Nanobody design against a bacterial cyclophilin-like domain

The target was a bacterial cyclophilin-like domain-containing protein, and the binder was a 123-residue nanobody.

Target sequence: MKLTIGETVLTAALADNSSAKALEAKLKDGPITIQMEDYARMEKVGNLPFRLPTNDQSITTQAGDLILYLGRSFVIYYAPNSWRFTKLGHIEGVTAQELKKILGRGDVTVTLSQD

Starting nanobody: QVQLQESGGGLVQAGGSLRLSCAASGRTSSIKAMGWFRQAPGKEREFVTAIFLIYGDTNYADSVKGRFTISRDNAKNTAYLQMNSLKPEDTAVYYCAGLRRRPSMDEEYYDYWGQGTQVTVSS

Predicted structure:
């Protein structure tokens, strides 16, 4: 899966679960653009235009983790947090510092697309 | 300006049950999550459980899963911890904590803390 943030394109490895497969299936219908807000200086969060099935587990996040929260919230973590989450995937090929710079301060627009 | 007050601690035999209460007062509308942490003598304070007040989702430490249940009464601004099948290892001071955002297992994110209530489980 690709994430487009301004002029930057990142690649994420999707998790092997029904939630990530359902997201991948939705991406076959075209790109998804999400308006995301910065939350608590640890994550960017926005809503998917649909709900996905959940596979919640106790997870400690790391920078680059892609999370589904409560079946609809799409979350990009750039700092650790521990809660019950569904892991959707992980952004590859970037450091935590690079990701934080790419995401920027405040709100960000992210477009999800097929590889 | 939020105050949290725990109650319901005490001495109980192993296998017994206790119910802790945490009453919130002041600007309680600012609280989005409530949780319980505990500190045994000579140990670091550890996460027990928390609840997101808006959506009702919860998480539990593995050591208490299946034995402890968090709940709340919104009308009373009160969170509860039902503790069943208590073990001597559950002996600790139990702290109620409040958070102005989504809950976390990490205590450093909590904004408000109660004074603590002692729970002692005798063998």
């Amino acid at each position: 899966m690709k994430l487009t943030i301004g002029e930057t394109v990142l690649t994420a490895a999707l998790a092997d679960n029904s939630s990530a497969k359902a997201l991948e299936a939705k991406l076959k219908d075209g790109p998804i653009t999400i308006q995301m807000e910065d939350y608590a200086r640890m994550e960017k969060v926005g809503n998917l235009p649909f709900r996905l099935p959940t596979n919640d587990q106790s997870i400690t996040t790391q920078a680059g983790d892609l999370i589904l929260y409560l079946g609809r919230s799409f979350v990009i973590y750039y700092a650790p947090n521990s809660w019950r989450f569904t892991k959707l995937g992980h952004i590859e090929g970037v450091t935590a510092q690079e990701l934080k710079k790419i995401l920027g301060r405040g709100d960000v627009t992210v477009t999800l697309s097929q590889d | 300006q939020v105050q949290l007050q725990e109650s319901g601690g005490g001495l109980v035999q192993a296998g017994g049950s206790l119910r802790l209460s945490c009453a919130a007062s002041g600007r309680t509308s600012s609280i989005k999550a409530m949780g319980w942490f505990r500190q045994a003598p000579g140990k670091e304070r550890e996460f027990v459980t928390a609840i997101f007040l808006i959506y009702g989702d919860t998480n539990y430490a593995d050591s208490v899963k299946g034995r402890f249940t968090i709940s709340r009464d919104n009308a009373k601004n009160t969170a509860y911890l039902q503790m069943n099948s208590l073990k001597p290892e559950d002996t600790a001071v139990y702290y109620c904590a409040g958070l102005r955002r989504r809950p976390s297992m990490d205590e450093e994110y909590y904004d408000y803390w109660g004074q603590g209530t002692q729970v002692t489980v005798s063998s």

The target's site comprised strand residues Tyr39, Met42, Glu43, Val45, Tyr69, Val75, Tyr77 and Ser82 to Phe85, plus loop residues Ala40, Arg41, Leu70 and Ala79 to Asn81. Numbering is sequential along each chain rather than following an antibody scheme. All structures and outcomes here were computed; none was measured. Each step mutated the best design so far, called the baseline, and was compared with it.

Step 1. Y109W, in CDR3, left predicted binding essentially unchanged. Tryptophan lay against target Met42 as tyrosine had, but lacked its hydrogen bond to the target's Pro80 backbone. Binder Asp106 gained a hydrogen bond to target Ser82, possibly offsetting the loss. The baseline stayed.

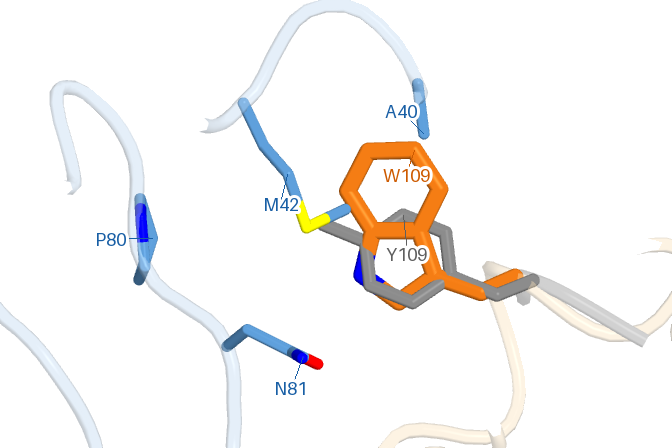
Y109W beside target Met42 and Pro80, with the old side chain gray, the new one orange and target residues blue. These views use one predicted model apiece and draw its polar contacts as dashes; the description keeps to bonds found in a majority of the models.

Step 2. R101G and D106L, both in CDR3, were together predicted to boost binding. Glycine gave up arginine's packing on target Tyr39 and Ala40, only grazing Tyr39. Leucine settled against target Asn81 and Ser82, where aspartate had made no lasting contact. That added packing may have helped, but neither mutation was tested alone. Both were carried forward.

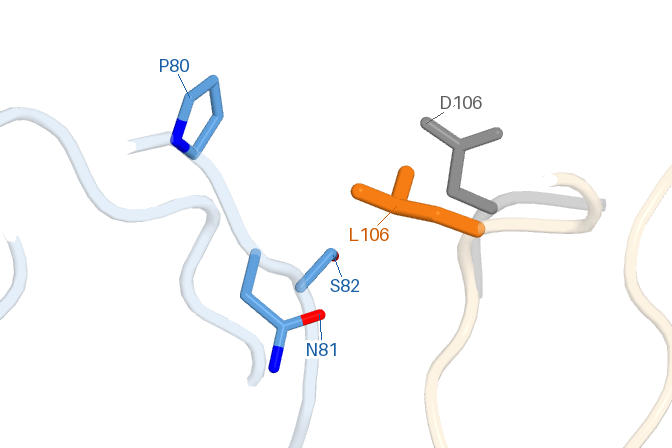
D106L beside target Pro80, Asn81 and Ser82.

Step 3. With R102L, in CDR3, predicted affinity was much higher. Arginine had lain against target Tyr39 and Tyr69, hydrogen-bonded to Tyr39 through backbone and formed a salt bridge with Glu43. Leucine kept both tyrosine contacts, packed against target Glu43, Val45 and Val75, and made a backbone hydrogen bond with Glu43. Binder Lys32 also reached target Tyr39, and binder Pro103 gained a backbone hydrogen bond to target Asn81. Filling this largely hydrophobic pocket apparently outweighed both the lost salt bridge and binder Arg100's new proximity to the like-charged target Arg41. This became the baseline.

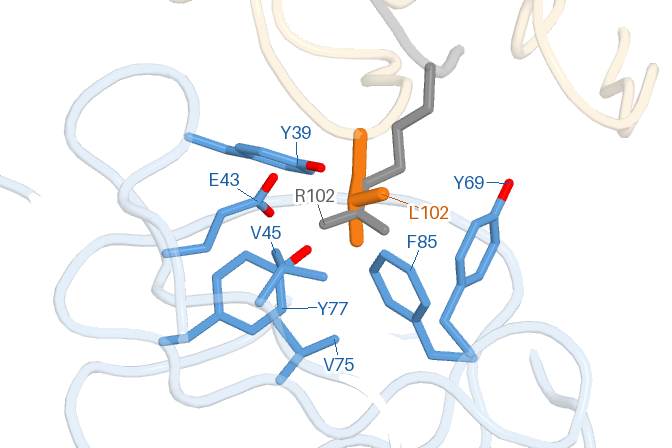
R102L among target Tyr39, Glu43, Val45, Tyr69 and Val75.

Step 4. G101T was a poorer predicted binder. Where glycine had brushed the surface, threonine packed on target Ala40 and hydrogen-bonded to Glu43. However, binder Lys32 and Leu102 both lost contact with target Tyr39, suggesting that the branched side chain shifted the loop at its neighbors' expense. Glycine was retained.

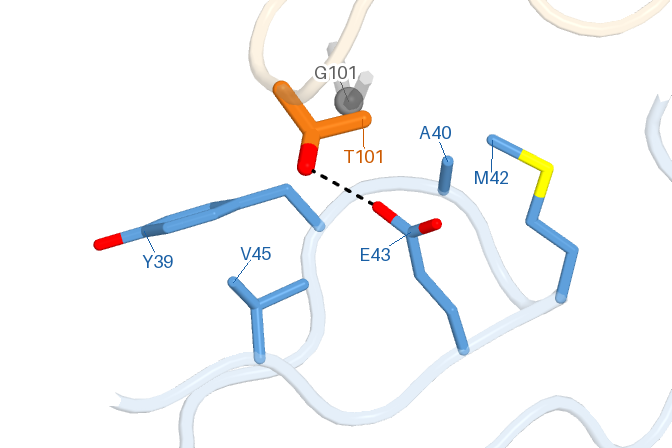
G101T near target Tyr39, Ala40 and Glu43.

Step 5. The predicted effect of S104K, in CDR3, was strongly negative. Serine had hydrogen-bonded to target Asn81; lysine instead lay against Met42 and Asn81 and formed a salt bridge with Glu43. Binder Met105 lost its backbone-to-backbone hydrogen bond with target Ser82, and binder Leu106 left target Asn81 and Ser82. The long side chain probably pried this stretch away from the target. The baseline held.

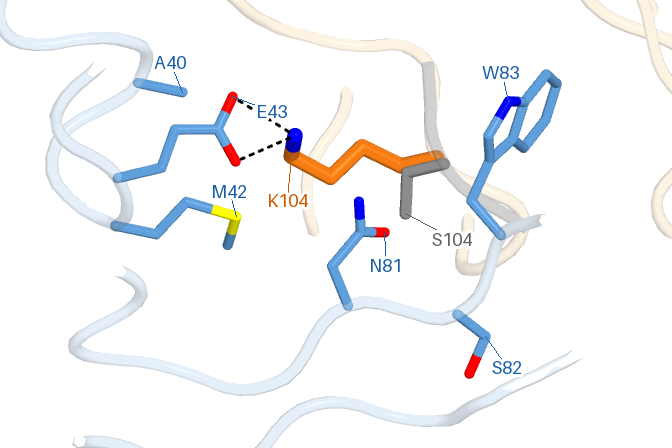
S104K near target Met42, Glu43, Asn81 and Ser82.

Step 6. D57T in CDR2, combined with S104L, was expected to reduce affinity sharply. Binder Asp57 had hydrogen-bonded to target Tyr69 and Trp83 while packing on Tyr69 and Leu70, and binder Ser104 had bonded to target Asn81. The variant could not be placed reliably, so its contacts were unknown. Losing either polar anchor might have been responsible. Neither mutation was kept.

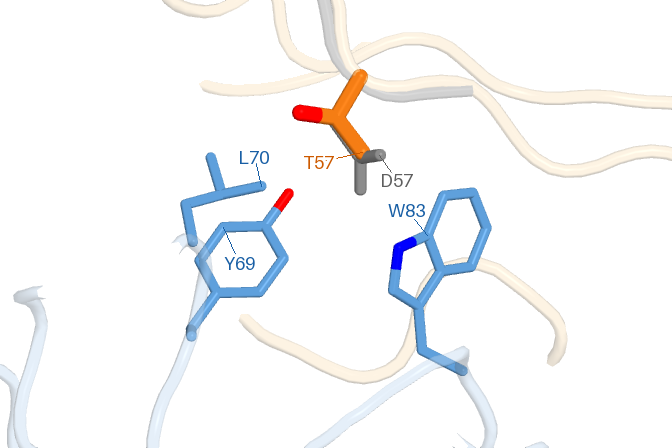
D57T near target Tyr69, Leu70 and Trp83, with the variant laid onto the earlier design's pose.

Step 7. A50D, in CDR2, was predicted to diminish binding. Both side chains rested against target Trp83, so the contacts alone did not explain the drop. A plausible cost was stripping water from a carboxylate beside the indole ring without a compensating partner. Alanine stayed.

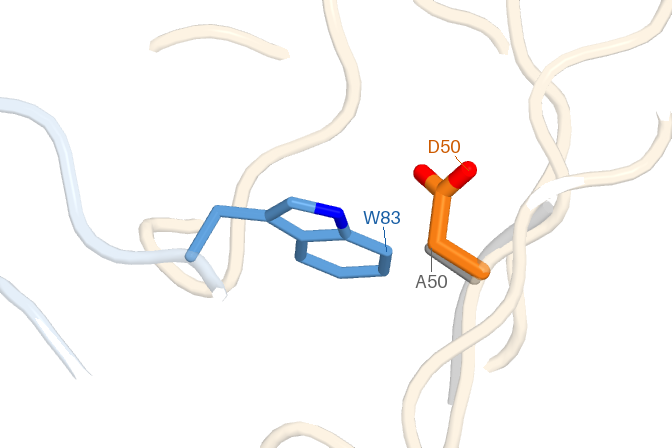
A50D beside target Trp83.

Step 8. S30R, in CDR1, made no appreciable difference to predicted affinity. Neither serine nor arginine touched the target consistently, as expected for a position outside the interface. It was not carried forward.

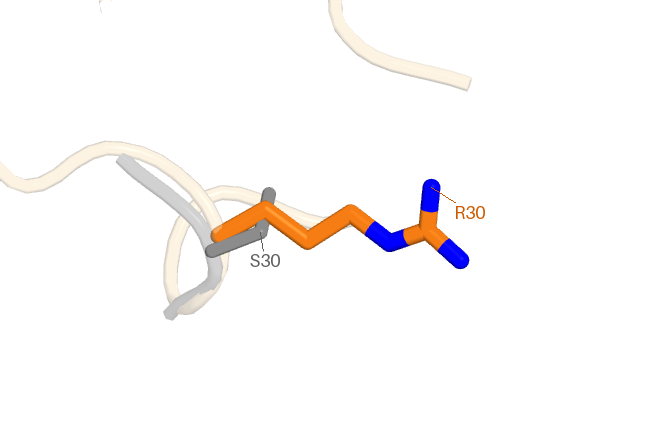
S30R, with no target residue close enough to be drawn.

Step 9. Y109W, now on the baseline carrying R101G, R102L and D106L, was expected to enhance affinity. Tyrosine had packed on target Met42 and Pro80; tryptophan packed on Met42 and Ala79. Unlike in step 1, the hydrogen bond to the target's Pro80 backbone survived. The altered CDR3 may have positioned the larger ring to both pack and bond. The mutation joined the baseline.

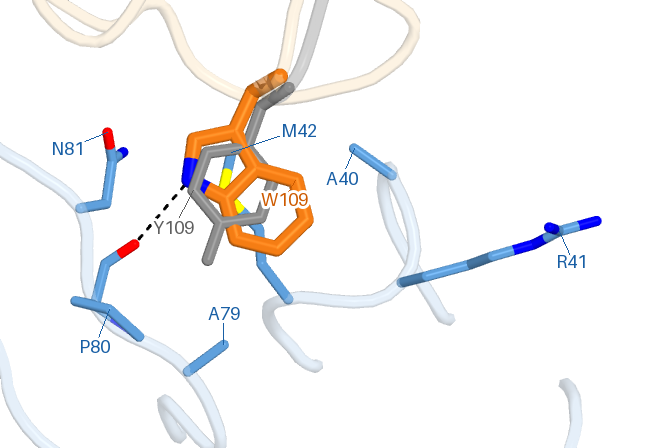
Y109W beside target Met42, Ala79 and Pro80.

Step 10. For G101D, the predicted effect was neutral. Unlike glycine, aspartate hydrogen-bonded to the backbone of target Ala40, Arg41 and Met42 and packed along this stretch. Binder Lys32 gained a salt bridge with target Glu37, and binder Leu99 and Arg100 added packing. Against that, the new carboxylate sat near target Glu43, where repulsion may have canceled the gains, and binder Pro103 left target Tyr69. Glycine remained.

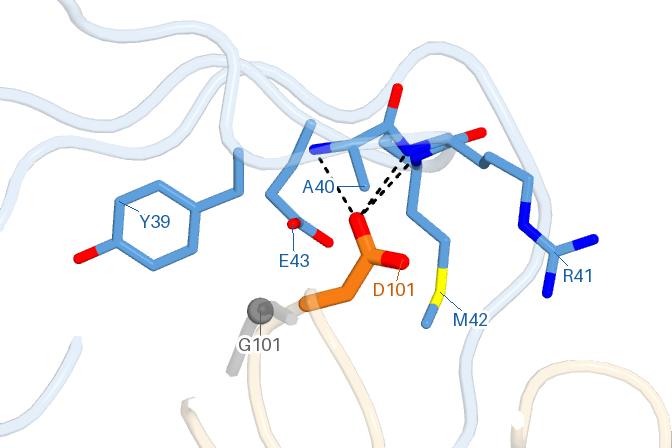
G101D beside target Ala40, Arg41, Met42 and Glu43.

Step 11. D57V with L102Y gave a far poorer predicted binder. Valine could not reproduce aspartate's hydrogen bonds to target Tyr69 and Trp83 and scarcely reached either. Tyrosine occupied leucine's pocket but lacked the contact with target Val75 and the backbone hydrogen bond with Glu43. Binder Phe47 and Pro103 also lost their packing on target Trp83 and Tyr69, respectively. Either mutation could have driven the decline, and both were dropped.

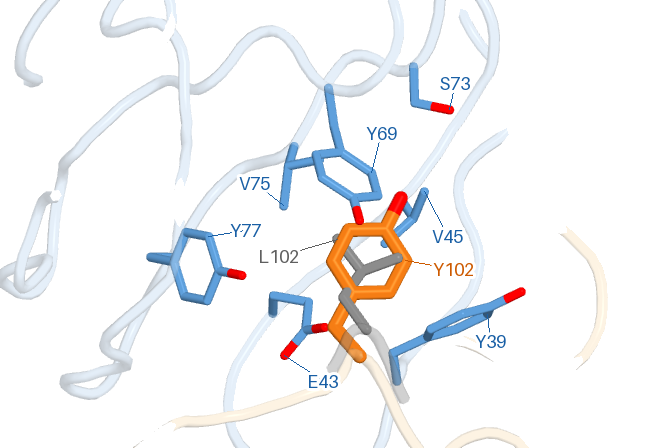
L102Y among target Tyr39, Glu43, Val45, Tyr69 and Val75.

Step 12. Predicted affinity was about the same with L106F. Phenylalanine kept leucine's contacts with target Asn81 and Ser82 and extended to Thr60 and Pro80, while binder Pro103 lost target Tyr69. This mostly polar patch seemed to accept a ring without rewarding it. Leucine stayed.

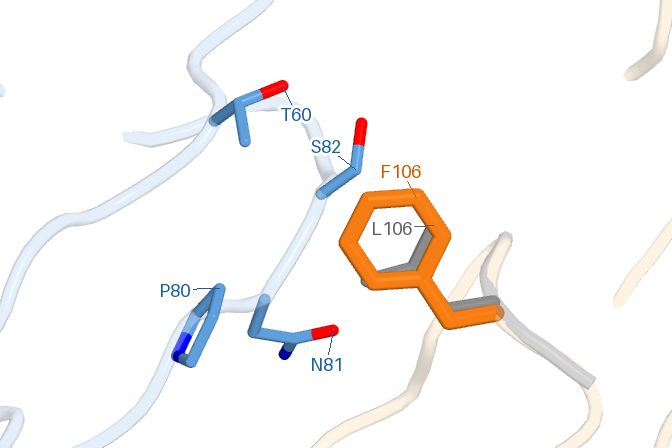
L106F beside target Thr60, Pro80, Asn81 and Ser82.

Step 13. K32I in CDR1, paired with L102M, was predicted to diminish binding greatly. Isoleucine touched target Tyr39 as lysine had. Methionine retained leucine's packing partners and reached target Phe85, but the backbone hydrogen bond with Glu43 disappeared, as did binder Pro103's contact with target Tyr69. These changes did not clearly account for so large a drop, and the mutations' effects could not be separated. The baseline was unchanged.

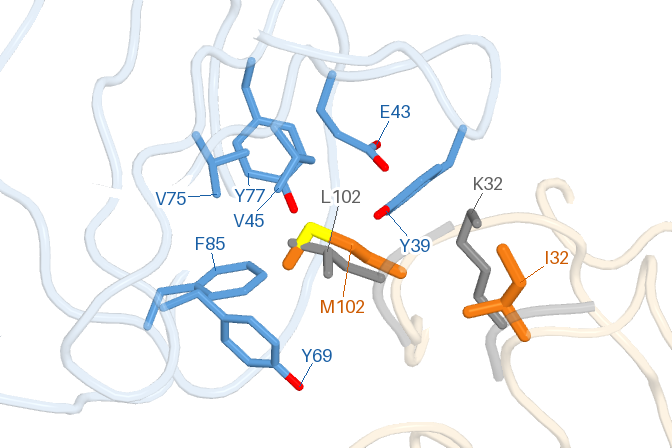
L102M and K32I, with target Tyr39, Glu43, Val45, Tyr69, Val75 and Phe85.

Step 14. M105Q, in CDR3, was a comparable predicted binder. Glutamine preserved methionine's packing on target Ser82 and Trp83 and the backbone-to-backbone hydrogen bond with Ser82, suggesting that the main chain mattered more here than side-chain polarity. Binder Pro103 again lost target Tyr69, evidently at little cost. Methionine was kept.

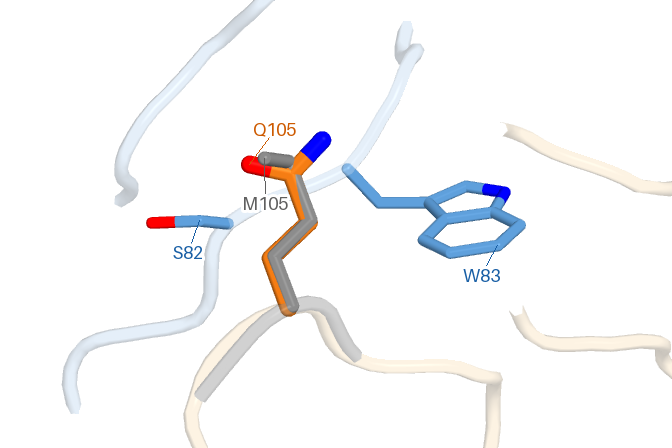
M105Q beside target Ser82 and Trp83.

Step 15. Y55K in CDR2, together with L106F, had little predicted effect. Lysine lay against target Leu70 as tyrosine had, presumably through its aliphatic stem. Phenylalanine repeated its contacts from step 12, and binder Pro103 lost target Tyr69. Since L106F alone had been neutral, position 55 appeared not to need an aromatic ring. Neither was adopted.

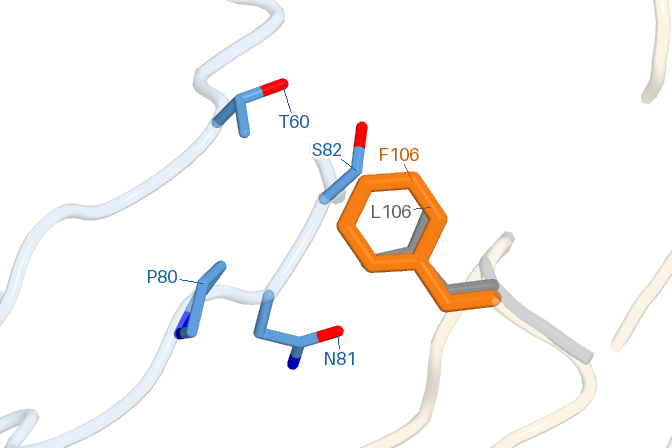
L106F near target Thr60, Pro80, Asn81 and Ser82.

Step 16. With G101Y and L102P, predicted affinity was far lower. Tyrosine added packing on target Tyr39 and Ala40, but proline vacated leucine's pocket and only skimmed target Glu43. Binder Lys32, Phe47 and Pro103 lost target Tyr39, Trp83 and Tyr69, respectively. Proline's short ring and missing amide hydrogen probably suited the pocket poorly, although the bulky neighbor could also have contributed. Both were discarded.

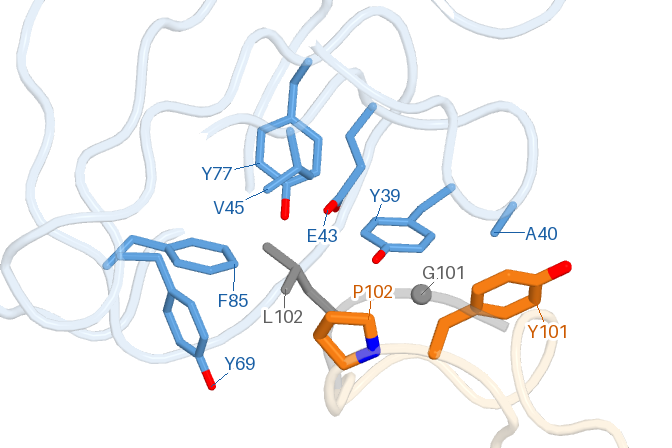
L102P and G101Y, with target Tyr39, Ala40, Glu43, Val45 and Tyr69.

The best design came from step 9 and carried R101G, R102L, D106L and Y109W. It was a far better predicted binder than the starting nanobody, with a confidently modeled interface.

Final nanobody: QVQLQESGGGLVQAGGSLRLSCAASGRTSSIKAMGWFRQAPGKEREFVTAIFLIYGDTNYADSVKGRFTISRDNAKNTAYLQMNSLKPEDTAVYYCAGLRGLPSMLEEWYDYWGQGTQVTVSS

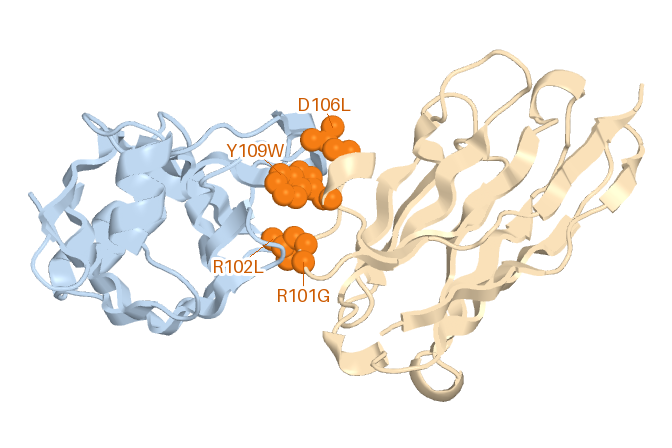
The whole final complex, with the target pale blue, the binder pale orange and side chains that differ from the start as orange spheres.

For this target, the predictions favored leucine at binder position 102, filling the pocket of target Tyr39, Glu43, Val45, Tyr69 and Val75 with a backbone hydrogen bond to Glu43. They also favored binder Ser104 bonding to target Asn81, the main chain at binder position 105 pairing with target Ser82, and binder Trp109 over target Met42 and Ala79. Binder Asp57 bridged target Tyr69 and Trp83 and seemed worth preserving, though it was only replaced in double mutants. Glycine or aspartate suited binder position 101, and leucine or phenylalanine suited 106, while 30, 55 and 105 tolerated the substitutions tried.

The predictions argued against arginine at binder position 102, threonine at 101, lysine at 104 and aspartate at 50, beside target Trp83. Every pair that replaced binder Leu102 or Asp57 also fared much worse. New salt bridges or hydrogen bonds did not improve predicted binding when they came at the cost of CDR3's existing fit.